An aspartate on a helix, with isoleucines, a leucine and phenylalanines close by, was the most distinctive residue of this site on the DUF2204 nucleotidyltransferase from Pedobacter. The binder was a nanobody. All structures and binding effects described here were computed, not measured.

Target sequence, possibly one domain of the protein: MDILLEDHKQLLLSLLANKVDFILIGGYAVIHYGYERTTSDMDIWLMPDNNNKERLIKALNEFGIIEEDLKILNTIDFSEVFVFSIGEQPNKIDFLTKVQGLNYETANAKKIFFPLKDKKVPIIQYHHLLQIKMIAGRTQDKADVEILQKINQFRENKW

Starting nanobody, numbered sequentially along the chain: QVQLVESGGGVVQTGDSLMLSCTVSGHTFSIRAYGWFRQTPRKQREFVAAISVRDNFQIYGNSVKGRFTVSRDNAKNMVYLRMNSLKPEDTAVYFCAVDRRGSLSNLVGNDADYWGQGTQVTVSS

Predicted complex (target, then binder):
Amino acid sequence: MDILLEDHKQLLLSLLANKVDFILIGGYAVIHYGYERTTSDMDIWLMPDNNNKERLIKALNEFGIIEEDLKILNTIDFSEVFVFSIGEQPNKIDFLTKVQGLNYETANAKKIFFPLKDKKVPIIQYHHLLQIKMIAGRTQDKADVEILQKINQFRENKW
Amino acid sequence: QVQLVESGGGVVQTGDSLMLSCTVSGHTFSIRAYGWFRQTPRKQREFVAAISVRDNFQIYGNSVKGRFTVSRDNAKNMVYLRMNSLKPEDTAVYFCAVDRRGSLSNLVGNDADYWGQGTQVTVSS
């Protein structure tokens, strides 16, 4: 079953090849933990570090973003709160340096992985995913939390 | 050469969402990026958001990031600004704008080739 769009796969592979420090969050993480639903965006949580910015710029260029568009990232301090996006739905990719309620170092220490070709994609740990969605509190976030908790209870009770 | 008409402004309450539209006509093939700006009577025009034409690279001003989303519909020659979680501080006249020089830095620096006439957004406390 192929739940990743081709452009999203190619971006993830470029990030991994360039050793960008990131954690996959949002709708793909929800799908990973068993709630099979559609998602319109890929959400990438970046380590808030200017060395990581330089690796990201290289990865985005190899992915195919032209240097003219990438120039603006040179003026941005990645240690600060920052959000940008590329593409349009259904292939949109959102990048952010901050997630409310959880710092990158804590999430990074507990991240898990799923396979993609011969590489492994870092993805947010289950309890951390619930934590950030409870804090965000939007309608979809509340639905995600409820359904993921039901799936997890079923799996635990089966044994 | 390029004409821009904003619409969708109005009066809303704190916490509401609103979507602004910009209809773009004329010589659109020369356009490389679109921007949204806002201005209050006492302040300089503030950069809100920009989107590049080729890669749909999207960037936001510090005061609106996480709350506003810029997008395009090429088939309709439309540019949009979706504004969520509106605050009284978002009250302003909103302008769409065009850059033909190929740099998002121009728009971020409050410099554009063509401007719309603006639409008023008012957010009540």
């Amino acid at each position: 079953m192929d739940i990743l769009l081709e452009d999203h796969k190619q971006l993830l592979l470029s990030l991994l090849a360039n050793k960008v420090d990131f954690i996959l969050i949002g709708g793909y993480a929800v799908i990973h933990y068993g709630y099979e639903r559609t998602t319109s965006d890929m959400d990438i949580w970046l380590m808030p570090d200017n060395n990581n910015k330089e690796r990201l710029i290289k990865a985005l260029n190899e992915f195919g973003i032209i240097e003219e568009d990438l120039k603006i990232l040179n003026t941005i301090d990645f240690s600060e709160v920052f959000v940008f996006s590329i593409g349009e739905q259904p292939n949109k990719i959102d990048f952010l340096t901050k997630v409310q309620g959880l710092n990158y170092e804590t999430a990074n220490a507990k991240k898990i992985f799923f396979p993609l070709k011969d590489k492994k994609v870092p993805i947010i740990q289950y309890h951390h995913l619930l934590q950030i969605k409870m804090i965000a509190g939007r309608t979809q976030d509340k639905a995600d939390v409820e359904i993921l908790q039901k799936i997890n209870q079923f799996r635990e009770n089966k044994w | 050469q390029v004409q821009l008409v904003e619409s969708g402004g109005g009066v809303v309450q704190t916490g509401d969402s609103l979507m602004l539209s910009c209809t773009v006509s004329g010589h659109t093939f020369s356009i490389r990026a679109y921007g949204w700006f806002r201005q209050t009577p006492r302040k300089q025009r503030e950069f809100v958001a920009a989107i590049s034409v080729r890669d749909n690279f999207q960037i936001y001003g510090n005061s609106v990031k996480g709350r506003f989303t810029v997008s395009r519909d090429n088939a309709k020659n439309m540019v949009y600004l979706r504004m969520n979680s509106l605050k009284p501080e978002d009250t302003a006249v909103y302008f769409c704008a065009v850059d033909r020089r190929g740099s998002l830095s121009n728009l971020v620096g409050n410099d554009a080739d063509y401007w719309g006439q603006g639409t008023q957004v008012t957010v009540s406390s």

In the starting model, the nanobody's CDR2 made most of the contacts. Its S52 hydrogen-bonded to that aspartate, target D69, while its F57 lay against target D69, I72, L73, F84 and I86. Its backbone paired with the target's at S85, on a strand, and at G87, in the following loop. CDR3 rested against target I72.

R54I, in CDR2, made a better predicted binder and was kept. Arginine and isoleucine both lay against target I66, and the neighboring binder D55 now also touched target D69. A compact hydrophobic side chain probably suited I66 better than a long, charged one.

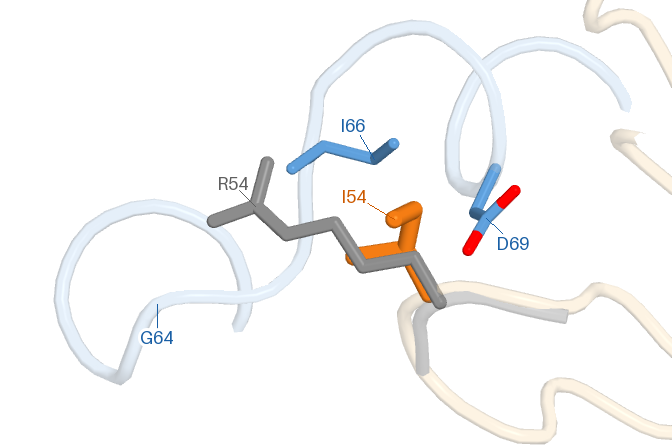
R54I beside target G64, I66 and D69, with the old side chain in gray, the new one in orange and target residues in blue. The close-ups each come from a single predicted structure, whose polar contacts are dashed; the description keeps to bonds found in a majority of the models.

Adding D55N improved the predicted binder again, and this became the best design so far. The aspartate had placed a negative charge close to target D69. Asparagine, similar in shape but neutral, kept the contact with target I65 and the hydrogen bonds to the backbone of I66 and G87. Relief of charge repulsion was the likely benefit.

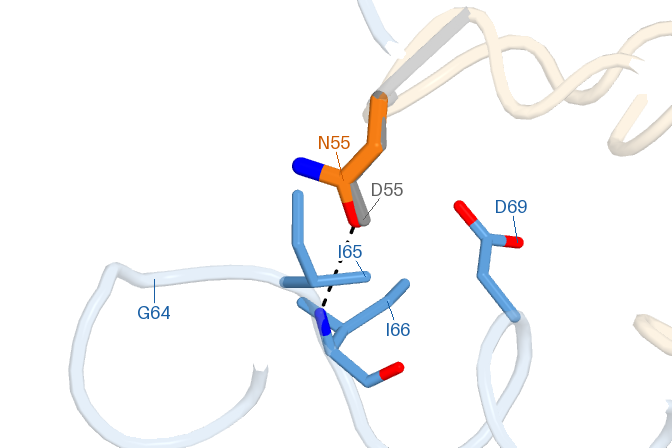
D55N with target G64, I65, I66 and D69.

The variant combining N56Q, F57Y, I59A and L104I was a far poorer predicted binder. It could not be placed reliably on the target. The original residues had touched target G87, the hydrophobic patch around I72 and F84, and F82, so several supports changed at once and none could be singled out.

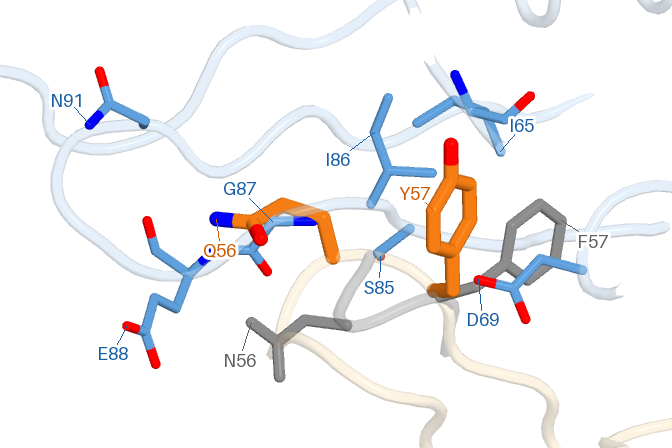
F57Y and N56Q, laid onto the earlier design's pose, with target I65, D69, S85, I86, G87, E88 and N91.

F57Y, I59L, G102E and L104F together also gave a much poorer predicted binder, with no dependable pose. Tyrosine added a hydroxyl to a ring in largely hydrophobic surroundings, and glutamate put a negative charge where glycine had grazed target E68. Either might have hurt, as might reshaping the two other side chains on target I72.

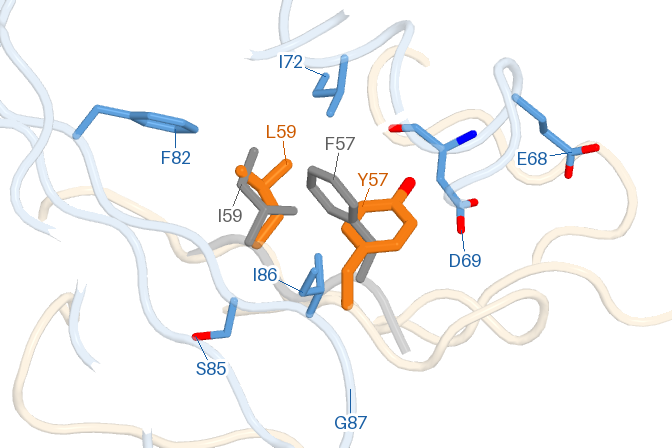
F57Y and I59L, laid onto the earlier design's pose, with target E68, D69, I72, F82, S85, I86 and G87.

With N55W, N56T, F57L and S105M, the nanobody was a far poorer predicted binder, and its position on the target was uncertain. A bulky ring replaced the hydrogen-bonding N55, while F57 lost the ring that had spanned the hydrophobic patch. Both were plausible causes, but the four mutations could not be separated.

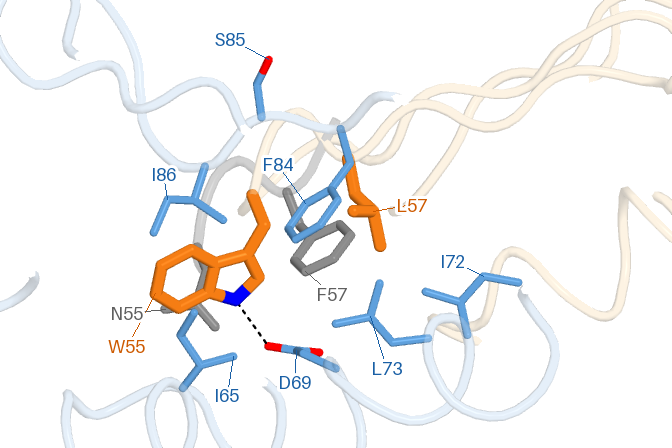
N55W and F57L with target I65, D69, I72, L73, F84, S85 and I86.

N55S alone made a poorer predicted binder. Serine still touched target I65 and formed new hydrogen bonds to D69, but the bonds to the backbone of I66 and G87 disappeared, and binder F57 lost contact with I65. The new bonds apparently did not make up for what asparagine had provided.

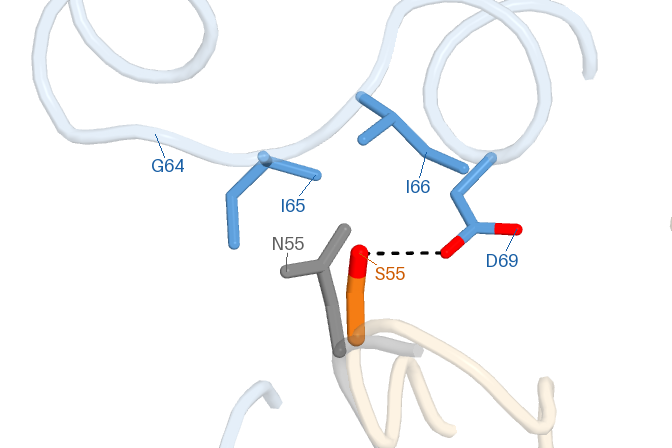
N55S with target G64, I65, I66 and D69.

A much poorer predicted binder came from F57W. Phenylalanine had fitted among target I65, D69, I72, L73, F84 and I86, whereas tryptophan yielded no reliable pose. The larger double ring may have exceeded the space between helix and strand.

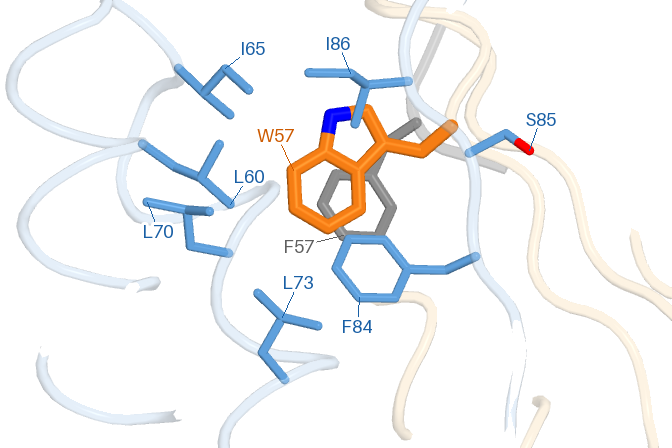
F57W with target L60, I65, L70, L73, F84, S85 and I86.

Q58S, in CDR2, left the nanobody a far poorer predicted binder. Besides pairing its backbone with target S85, glutamine had lain against that residue and hydrogen-bonded to the backbone of G87. The serine variant had no trustworthy pose, perhaps because this version of the nanobody relied on glutamine's longer reach.

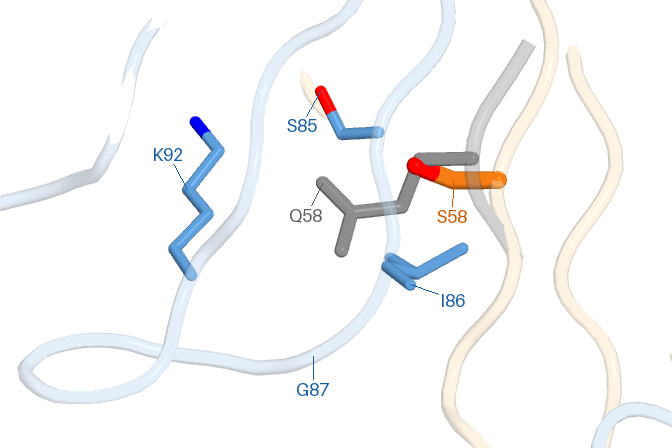
Q58S with target S85, I86, G87 and K92.

S52K likewise produced a much poorer predicted binder, without a convincing pose. Lysine might seem a natural partner for target D69, but serine already hydrogen-bonded to it at short range. There was probably too little room for the long side chain.

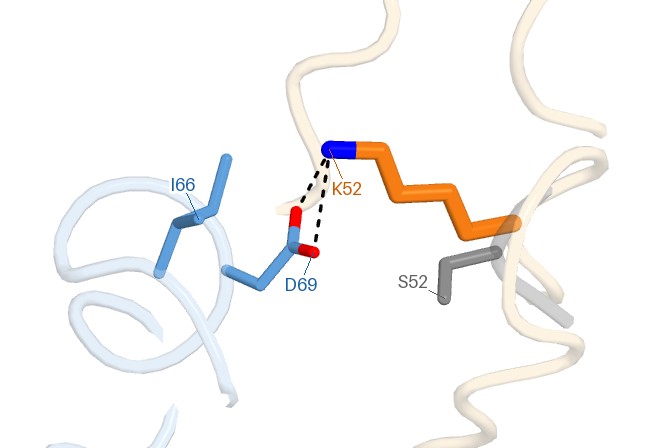
S52K with target I66 and D69.

The N55Q variant was a far poorer predicted binder and could not be positioned with confidence. Glutamine kept the amide but added a methylene. This suggested that the fit against target I65 and the backbone of I66 depended on length as well as chemistry.

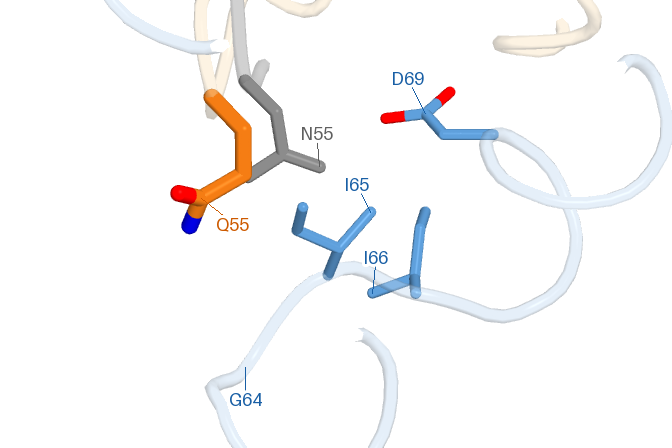
N55Q with target G64, I65, I66 and D69.

On its own, L104F in CDR3 gave a much poorer predicted binder. Leucine had rested on target I72, and with phenylalanine no reliable complex emerged. A broad, rigid ring may have fitted badly against the helix. This mutation could have been enough to undermine the earlier combination that contained it.

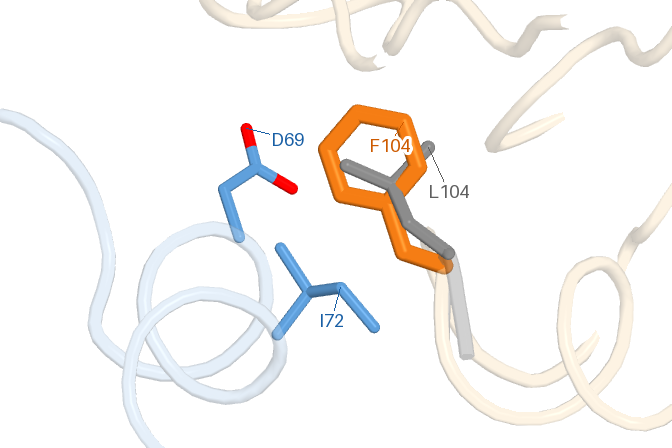
L104F with target D69 and I72.

R32K, Q58S, R100L and S105E together made a better predicted binder, and all four were carried forward. In CDR3, E105 lay against target I72, which serine had only grazed, while position 100 had no steady contact before or after. In CDR1, position 32 lost its salt bridge to target E68. S58 kept only the backbone pairing with target S85, and binder N56 lost its backbone bond to G87.

With so much lost, the contacts did not readily explain the gain, and no single mutation could be credited. Q58S had been very damaging alone, so its effect evidently depended on the accompanying changes.

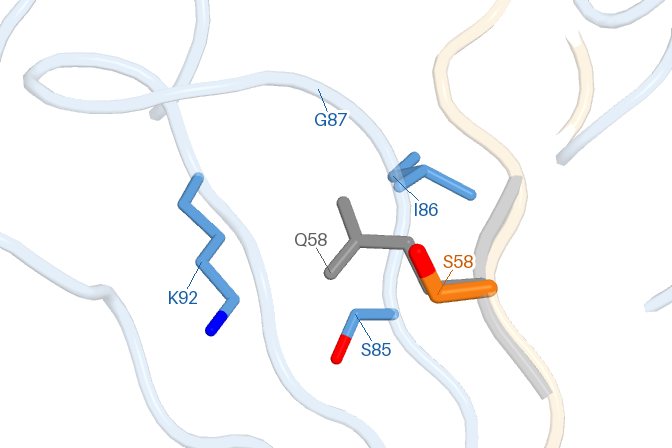
Q58S with target S85, I86, G87 and K92.

Against this new best design so far, N55L was a far poorer predicted binder, lacking a dependable pose. Leucine is close to asparagine in size, but its side chain cannot form hydrogen bonds. It probably left the backbone of target I66 without a partner and put a nonpolar group beside D69.

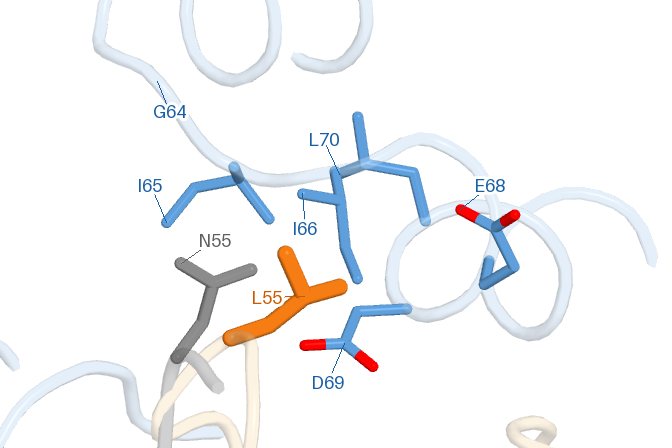
N55L, laid onto the earlier design's pose, with target G64, I65, I66, E68, D69 and L70.

I54V was about as good a predicted binder as its parent, so isoleucine stayed. Valine maintained the contact with target I66, suggesting that either branched hydrophobic residue was sufficient.

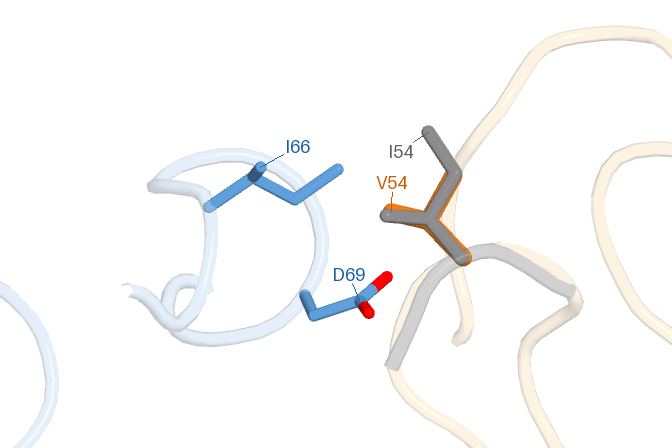
I54V with target I66 and D69.

N55R resulted in a much poorer predicted binder, with no reliable placement. Arginine offered a charge opposite to that of target D69, but was probably too long for the space that asparagine filled beside I65 and I66.

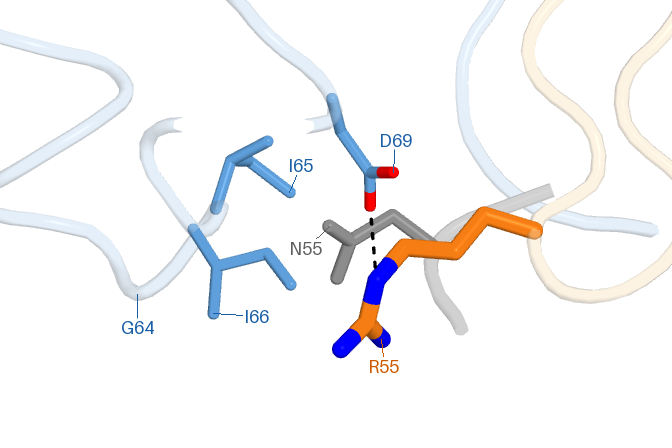
N55R with target G64, I65, I66 and D69.

Combining N55S, S58E, S103T and E105S gave a far poorer predicted binder. Several contacts were new: E58 touched target S85 and formed a salt bridge with K92, binder N56 hydrogen-bonded to target E88, and T103 grazed E68. S55 bonded to target D69 and retained the G87 backbone bond, but lost the bond to I66. Binder F57 again lost target I65, and S105 only brushed the helix. The losses around position 55 echoed N55S alone, although the drop could not be assigned to one mutation.

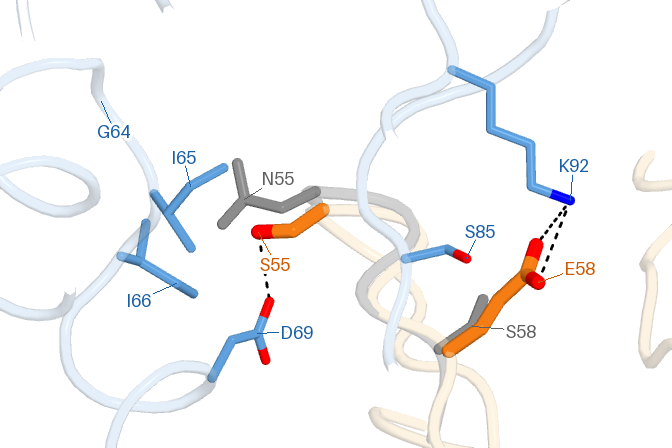
N55S and S58E with target G64, I65, I66, D69, S85 and K92.

The best design overall carried R32K, R54I, D55N, Q58S, R100L and S105E. It was a far better predicted binder than the starting nanobody, with a confidently modelled interface.

Its sequence: QVQLVESGGGVVQTGDSLMLSCTVSGHTFSIKAYGWFRQTPRKQREFVAAISVINNFSIYGNSVKGRFTVSRDNAKNMVYLRMNSLKPEDTAVYFCAVDLRGSLENLVGNDADYWGQGTQVTVSS

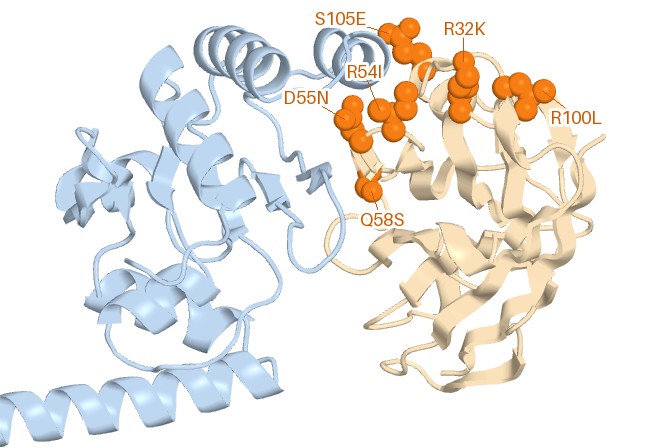
The final complex, with the target in pale blue, the binder in pale orange and side chains that differ from the start as orange spheres.

For this target, the predictions favored a closely fitted CDR2: phenylalanine at binder position 57 between helix and strand, a small hydrogen-bonding serine at 52 facing target D69, and isoleucine or valine at 54 on target I66. At 55 they favored asparagine, neutral and able to bond to the I66 backbone, over every alternative tried. Binder position 58 paired with the backbone of target S85, and serine worked there only alongside other changes. Binder I59, L104, E105 and V108 covered target I72, while framework K65 bonded to the backbone of target V81. The predictions argued against larger side chains at binder positions 52, 55, 57 and 104, and against charge at 55, even where it promised to complement the target's aspartate.